Nanobody substitutions at the surface of a bacterial ASCH domain

Target, a bacterial ASCH domain-containing protein: MKQATSPSVWWFEKNKEELPKVGDIAIVTDWNGNPKAIIRTTKVEIVKYKDITPEYAQLEGEGNKTLEYWKKVHWDYYTEEMNKFGEKPNEEMKIVCEYFETIW

Starting nanobody (VHH): QVQLQESGGGLVQPGGSLRLSCAASGSIFVILSNGWYRQPPGKQREWVATIKSSGSTRYADSVKGRFAISRDNAKNTVYLQMNDLKPEDTAVYYCNARDLGGPSWGQGTQVTVSS

Folding the sequences together gives this model.
Amino acid sequence: MKQATSPSVWWFEKNKEELPKVGDIAIVTDWNGNPKAIIRTTKVEIVKYKDITPEYAQLEGEGNKTLEYWKKVHWDYYTEEMNKFGEKPNEEMKIVCEYFETIW
Amino acid sequence: QVQLQESGGGLVQPGGSLRLSCAASGSIFVILSNGWYRQPPGKQREWVATIKSSGSTRYADSVKGRFAISRDNAKNTVYLQMNDLKPEDTAVYYCNARDLGGPSWGQGTQVTVSS
């Protein structure tokens, strides 16, 4: 059901990690290493936190699927991560809206 | 949630080697990337190395050529091979795993390089 994930650009910069690309493939496994699904990145958009839309929140599909829930959960998540490095989130921070589909 | 446990830390002399392990457990769908970080005494946590699910690796300049990150997918374990250790490498080392739900962190393992 989850069709998107929303890491911050900050995370990729902090890790010196390249942003996800359309066409990236990942294999979902259980704890025994048995493949359970394959996902493919279908779209990547950079959107400011303040500009995240209710439609995107619904697509990501967590909790009650509202923008209010999305913002609460993600603000707490970014705060916790950034605080480990002595930094704080802000409304202008860039979010990587990473879309994917299950292809098998 | 993914649960992570580091091991392999300890006391080592300058020039020595250690291999850190980061074992993942719990219910997971996919690990998109794994990373190692460290927190030196009195300093903020800093990035050390990343491995993507593709196998692509990246390293902080301060450890290039001395450290190697790798992953054993069958064991859900990520390793950090640390060679030619220096006193400046002394820190608590943390691993993380980023999956679709975001990063998870281990509790840390102490590495002390003492001359």
């Amino acid at each position: 059901m989850k069709q998107a994930t929303s890491p911050s650009v900050w995370w990729f910069e902090k890790n010196k990690e390249e942003l996800p690309k359309v066409g990236d493939i990942a294999i979902v496994t259980d704890w025994n290493g048995n493949p359970k699904a394959i996902i493919r990145t279908t779209k990547v958009e950079i959107v400011k936190y303040k500009d995240i839309t209710p439609e995107y929140a619904q697509l990501e599909g967590e909790g009650n699927k509202t923008l209010e829930y999305w913002k609460k959960v993600h603000w707490d998540y970014y705060t916790e991560e950034m605080n480990k490095f002595g930094e704080k989130p802000n409304e202008e921070m860039k979010i990587v809206c990473e879309y994917f589909e299950t292809i098998w | 949630q993914v649960q992570l446990q580091e091991s392999g830390g300890g006391l080592v002399q300058p020039g020595g080697s250690l291999r850190l392990s980061c074992a993942a457990s719990g219910s997971i769908f996919v690990i998109l990337s794994n990373g190692w970080y460290r927190q030196p005494p009195g300093k903020q946590r800093e990035w050390v190395a990343t491995i993507k699910s593709s196998g692509s690796t990246r390293y902080a300049d301060s450890v290039k050529g001395r450290f190697a990150i790798s992953r054993d997918n069958a064991k859900n374990t990520v390793y950090l091979q640390m060679n030619d250790l220096k006193p400046e490498d002394t820190a608590v080392y943390y691993c993380n795993a980023r999956d679709l739900g975001g990063p998870s962190w281990g509790q840390g393992t102490q590495v002390t390089v003492s001359s």

Residues are numbered sequentially along each chain, not by an antibody scheme. All structures were modeled, so every effect on binding is a prediction rather than a measurement.

The site combined helices, strands and loops. The nanobody's CDR1 lay against target Ala26 to Val28 and Trp31, while CDR2 met target Asn15 and Lys16. CDR3 and nearby framework residues covered target Trp11, Tyr77, Glu81 and Phe85. Each variant was compared with the parent sequence, the best design up to that point. Substitutions always refer to the nanobody.

Variant 1. Ser27Asn, Phe29Arg and Ser33Met, all in CDR1, were predicted to impair binding. In the parent, Phe29 rested against target Val28, Ser33 hydrogen-bonded to target Glu17, and Ser27 only grazed target Trp31. The variant could not be placed reliably, so its contacts were unknown.

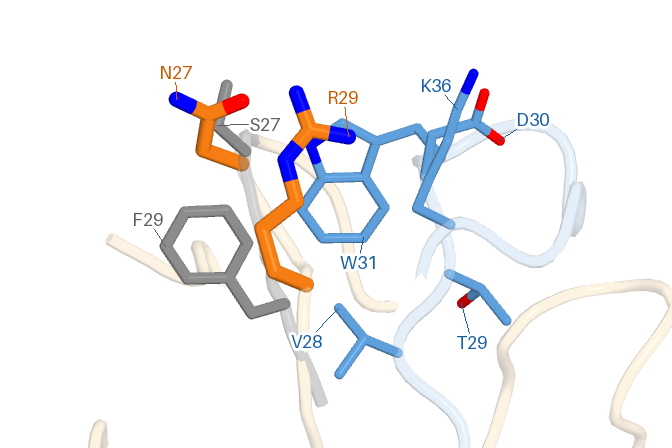
Phe29Arg and Ser27Asn are laid onto the parent's pose near target Val28, Thr29 and Trp31, with old side chains gray, new ones orange and target residues blue. Only one of the repeated predictions is pictured each time, with dashes for its possible hydrogen bonds; the description keeps to bonds found in a majority of the models.

Variant 2. Phe29Leu and Ser33Gly in CDR1, with Lys52His in CDR2, were computed to be unfavorable. No dependable pose emerged. Lys52 had been peripheral, whereas glycine removed the hydroxyl that bonded to target Glu17, a plausible but unisolated cost.

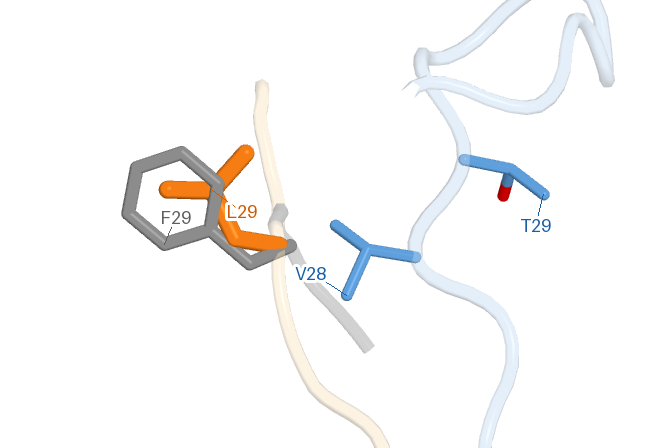
Phe29Leu is laid onto the parent's pose beside target Val28 and Thr29.

Variant 3. Pro103Leu in CDR3 was predicted to improve binding greatly. Leucine kept proline's contacts with target Trp11, Tyr77 and Glu81 and added a hydrogen bond from its backbone to Tyr77, although nanobody Arg98 lost contact with Trp11. Unlike proline, leucine has a backbone NH and a flexible nonpolar side chain, and either may have helped beside these aromatic rings. This variant became the parent.

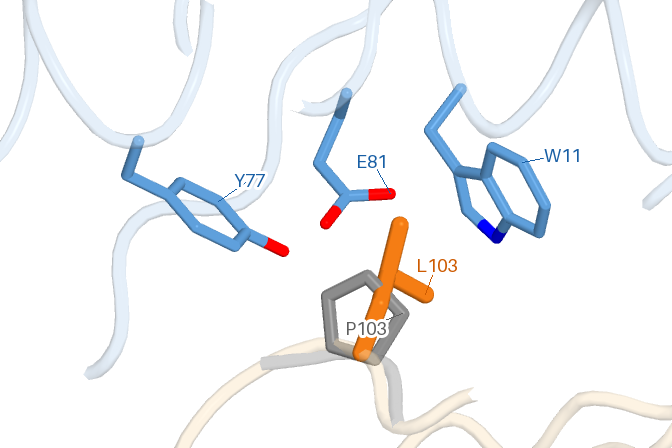
Pro103Leu is shown with target Trp11, Tyr77 and Glu81.

Variant 4. Together, Ile28Asp and Leu32Phe in CDR1 and Gly101Asp in CDR3 were computed to be favorable. Asp28 retained isoleucine's contact with target Asp30 and formed a salt bridge with target Lys36. Phe32 reached target Ala26 and Ile39, where leucine had only brushed Ala26. Asp101 paired with target Lys2, whereas glycine had made no lasting contact. Complementary charges and fuller nonpolar packing could both explain the gain, and all three substitutions were carried forward.

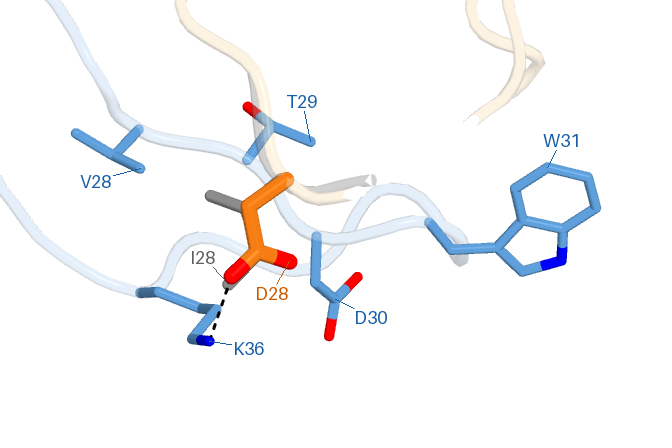
Ile28Asp is shown near target Asp30 and Lys36.

Variant 5. Asp28Ser, Phe29Ser and Leu103Ile were together predicted to impair binding. Ser28 gave up the salt bridge to target Lys36. Ser29 kept the parent's backbone-to-backbone hydrogen bond with target Thr29 but lost the ring's packing there. Ile103 reproduced leucine's contacts, so the CDR1 losses seemed the likelier cause.

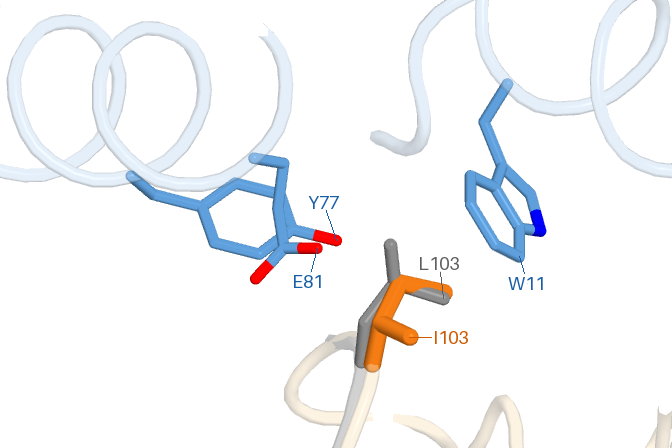
Leu103Ile is shown with target Trp11, Tyr77 and Glu81.

Variant 6. The pair Phe29Leu and Val30Gly was computed to be strongly unfavorable. Leu29 lost both the packing and the backbone bond with target Thr29, and Gly30 lacked the side chain that had covered target Ile27 and Val28. Removing nonpolar bulk and adding flexibility probably loosened CDR1 from this strand.

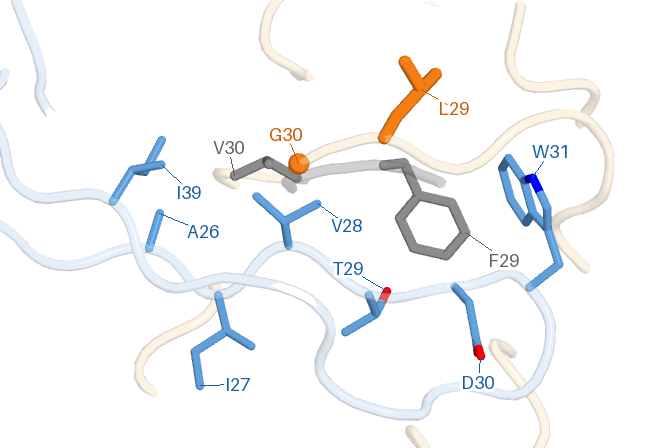
Phe29Leu and Val30Gly are shown beside target Ile27, Val28 and Thr29.

Variant 7. Ile31Leu alone was predicted to impair binding. Isoleucine had no persistent target contact, and leucine scarcely reached target Ile27. Nearby, nanobody Val30 exchanged target Ile27 for Ile39. The direct contacts did not explain the result, which may have reflected a change in CDR1's shape.

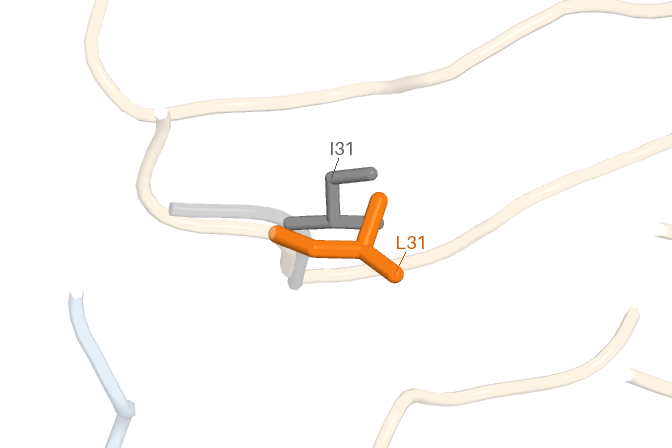
Ile31Leu is shown with no target residue close enough to be drawn.

Variant 8. In CDR3, Leu100Gly, Asp101Ala and Leu103Asn were predicted to impair binding severely. Gly100 retained backbone bonds to target Lys2 and Thr5 but no longer covered target Phe100, and Ala101 lost the salt bridge to Lys2. Asn103 gained a hydrogen bond to target Tyr77 while losing contact with target Glu81. Hydrogen bonding apparently could not compensate for the combined loss of packing and charge pairing.

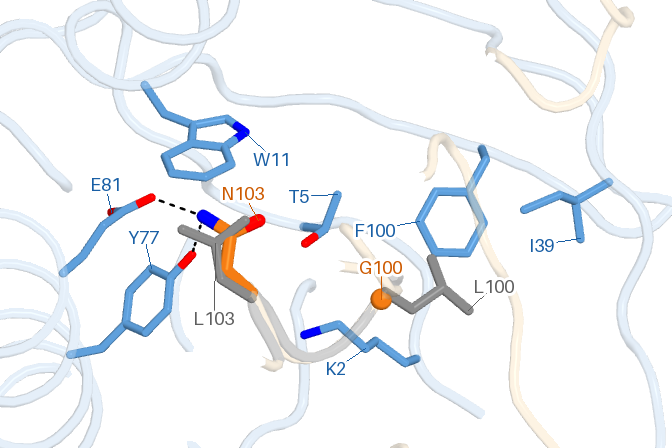
Leu103Asn and Leu100Gly are shown with target Lys2, Thr5, Trp11, Tyr77 and Phe100.

Variant 9. Phe29Ile, Thr50Ile and Gly102Ser were computed to be very unfavorable. Ile29 left target Thr29 for Trp31. In CDR2, Thr50 had hydrogen-bonded to the backbone and side chain of target Asn15, which isoleucine's hydrocarbon side chain could not do. Position 102 stayed marginal to target Tyr77, so the other substitutions offered the readier explanation.

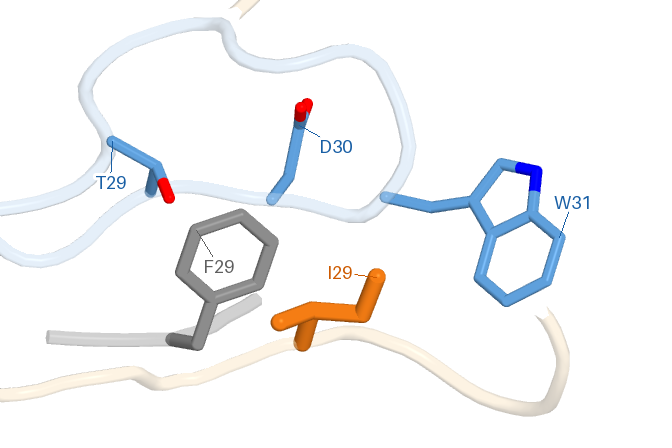
Phe29Ile is shown near target Thr29, Asp30 and Trp31.

Variant 10. Combining Ser33Ala with Leu103Phe was predicted to impair binding markedly. Alanine could not keep serine's hydrogen bond to target Glu17. Phe103 still contacted target Trp11, Tyr77 and Glu81, but nanobody Asp101 now lay close to the like charge of target Glu62. Either the missing hydroxyl or an adjustment of CDR3 around the larger ring could have been responsible.

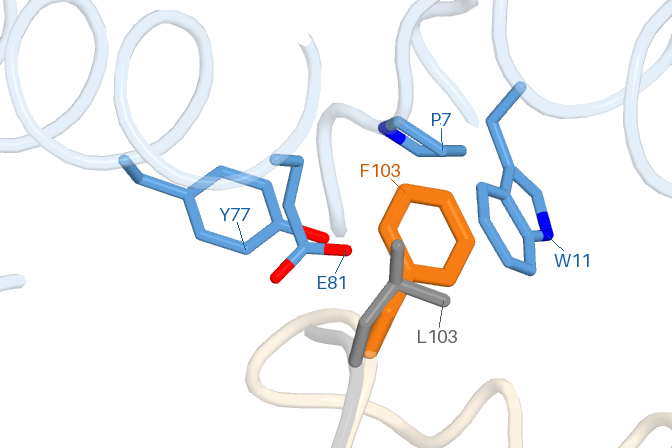
Leu103Phe is shown with target Pro7, Trp11, Tyr77 and Glu81.

Variant 11. Phe32Leu with Arg98Ile was computed to be highly unfavorable, and the complex could not be modeled with confidence. In the parent, Phe32 met target Ala26 and Ile39, while Arg98 in CDR3 lay against target Phe12 and formed a salt bridge with target Glu17. Isoleucine offered neither arginine's reach nor its charge, though the loss of the Phe32 ring may also have mattered.

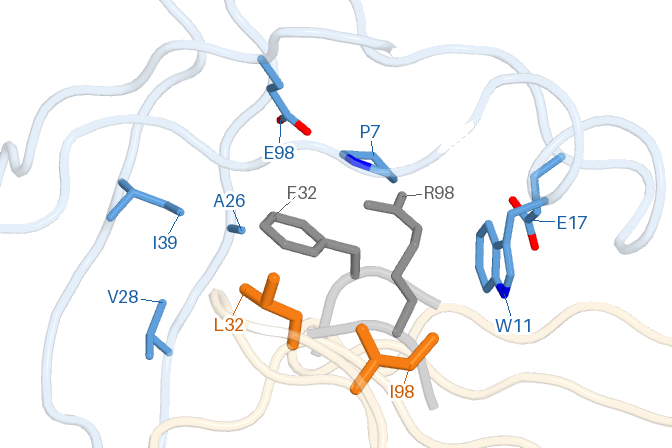
Arg98Ile and Phe32Leu are shown near target Trp11, Glu17, Ala26 and Ile39.

Variant 12. Ser33Ile and Thr50Ser were jointly predicted to impair binding substantially. The variant's placement was uncertain. Ser50 preserved a hydroxyl that might still serve target Asn15, though without threonine's methyl group, whereas Ile33 put a branched hydrocarbon where serine had bonded to charged target Glu17.

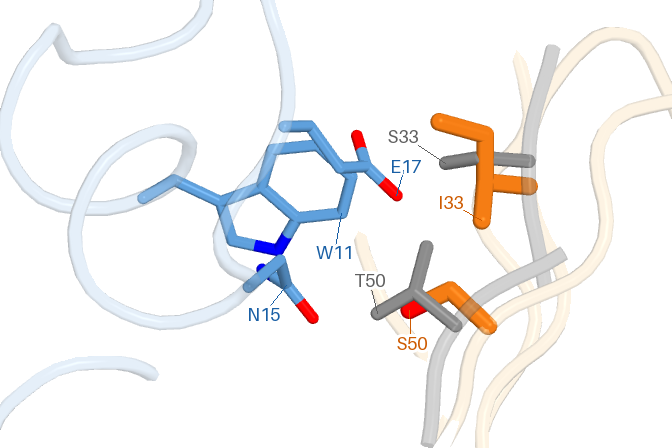
Thr50Ser and Ser33Ile are shown with target Trp11, Asn15 and Glu17.

Variant 13. Ser53Asn in CDR2 and Leu100Ile in CDR3 were predicted to improve binding. Asn53 came just within reach of target Ile25 and Ala26, where serine had no stable contact, and neighboring Lys52 gained a hydrogen bond to the backbone of target Glu18. Ile100 preserved leucine's backbone bonds and its contact with target Phe100, and also nestled against target Lys2. These additions may have refined the fit, and both substitutions entered the parent sequence.

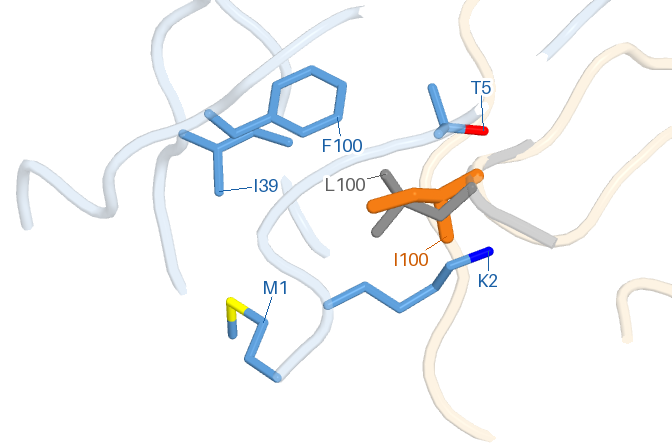
Leu100Ile is shown with target Lys2, Thr5, Ile39 and Phe100.

Variant 14. On its own, Phe32Ile was computed to be unfavorable. The ring had contacted target Ala26 and Phe100, whereas isoleucine met target Val28 and the pose shifted. Nanobody Asp28 lost its salt bridge, and nanobody Phe29 moved from target Thr29 to Trp31. Phe32 therefore seemed to help position CDR1, a role that hydrophobicity alone did not fill.

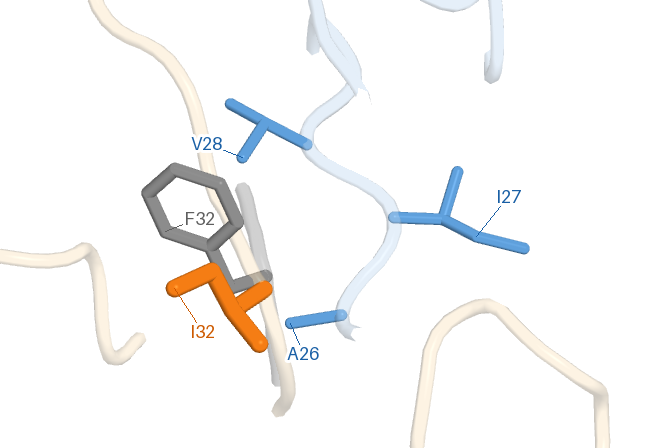
Phe32Ile is shown near target Ala26, Ile27 and Val28, with the parent laid onto the new pose.

Variant 15. Phe29Leu plus Ser33Met was predicted to impair binding greatly and yielded no trustworthy pose. The parent residues had engaged target Thr29 and Glu17, respectively. Replacing either had repeatedly accompanied poorer predictions, but neither had been changed alone.

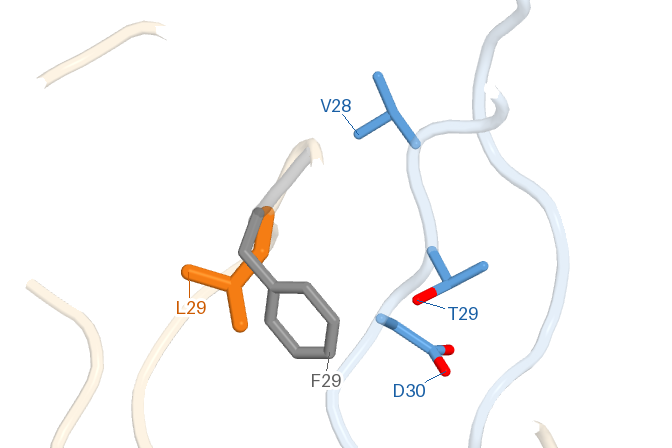
Phe29Leu is shown beside target Val28, Thr29 and Asp30.

Variant 16. Arg58Ser in CDR2 was computed to be essentially neutral. Arginine's packing against target Lys16 and salt bridge with target Glu18 gave way to a hydrogen bond with the Lys16 backbone. The new bond may have compensated, or the salt bridge may have contributed little. The parent kept Arg58.

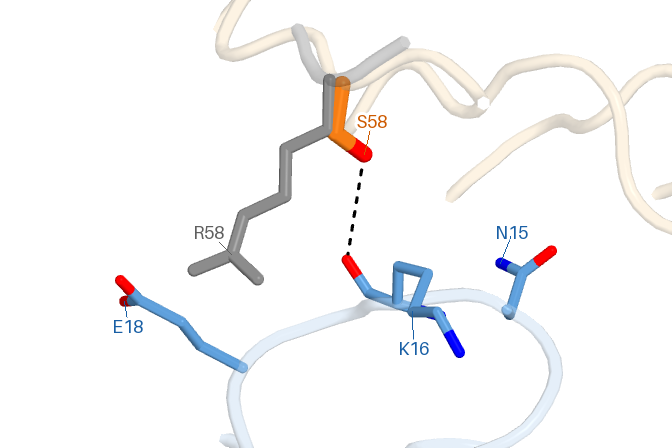
Arg58Ser is shown with target Asn15, Lys16 and Glu18.

Variant 17. Asp28Leu, Phe29Gly and Phe32Tyr were computed to be unfavorable. Leu28 touched target Thr29 and Asp30 but forfeited the salt bridge to target Lys36, and Gly29 kept only its backbone bond to Thr29. Tyr32 made just glancing contacts with target Ala26, Ile39 and Glu98, perhaps because its hydroxyl suited this largely nonpolar patch poorly.

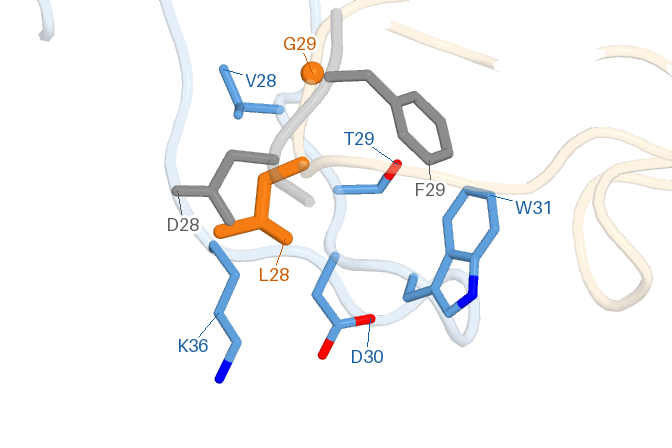
Asp28Leu and Phe29Gly are shown near target Thr29, Asp30 and Lys36.

The best design was variant 13, carrying Ile28Asp, Leu32Phe, Ser53Asn, Leu100Ile, Gly101Asp and Pro103Leu. Its interface was modeled with confidence, and it was predicted to bind far better than the starting nanobody.

Final nanobody: QVQLQESGGGLVQPGGSLRLSCAASGSDFVIFSNGWYRQPPGKQREWVATIKNSGSTRYADSVKGRFAISRDNAKNTVYLQMNDLKPEDTAVYYCNARDIDGLSWGQGTQVTVSS

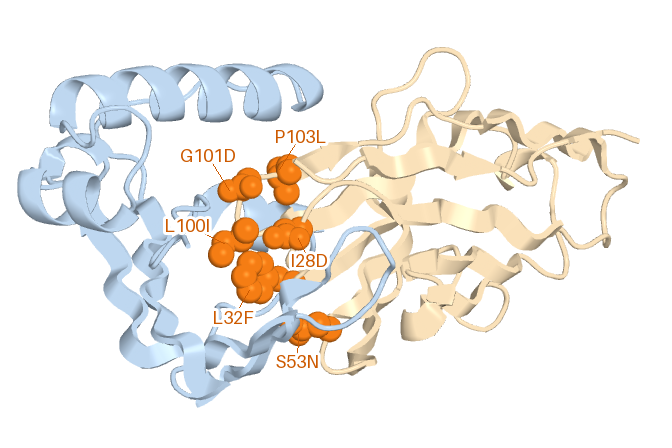
The final complex is shown with the target pale blue, the nanobody pale orange and the side chains that differ from the start as orange spheres.

The predictions favored nonpolar packing bordered by matched polar groups. On the nanobody, they favored leucine at 103 against target Trp11 and Tyr77, phenylalanine at 32 against target Ala26 and Phe100, and isoleucine at 100 beside target Lys2 and Phe100. Nanobody Phe29 and Val30 covered target Thr29 and Val28, and Ile31 was preferred to leucine despite lacking steady contact. Framework Tyr37 and Trp105, never varied, lay against target Trp11 and Phe85.

Among polar groups, the models favored aspartates at nanobody positions 28 and 101 for target Lys36 and Lys2, Ser33 and Arg98 for target Glu17, and Thr50 for target Asn15. Position 58 tolerated serine. The predictions argued against proline at 103, isoleucine at 32, shrinking the nonpolar contact residues, and stripping hydroxyls or charges from the favored polar positions. Only the preferences at 31, 32 and 103 and the tolerance at 58 came from single substitutions, so the others remained inferences from combined changes.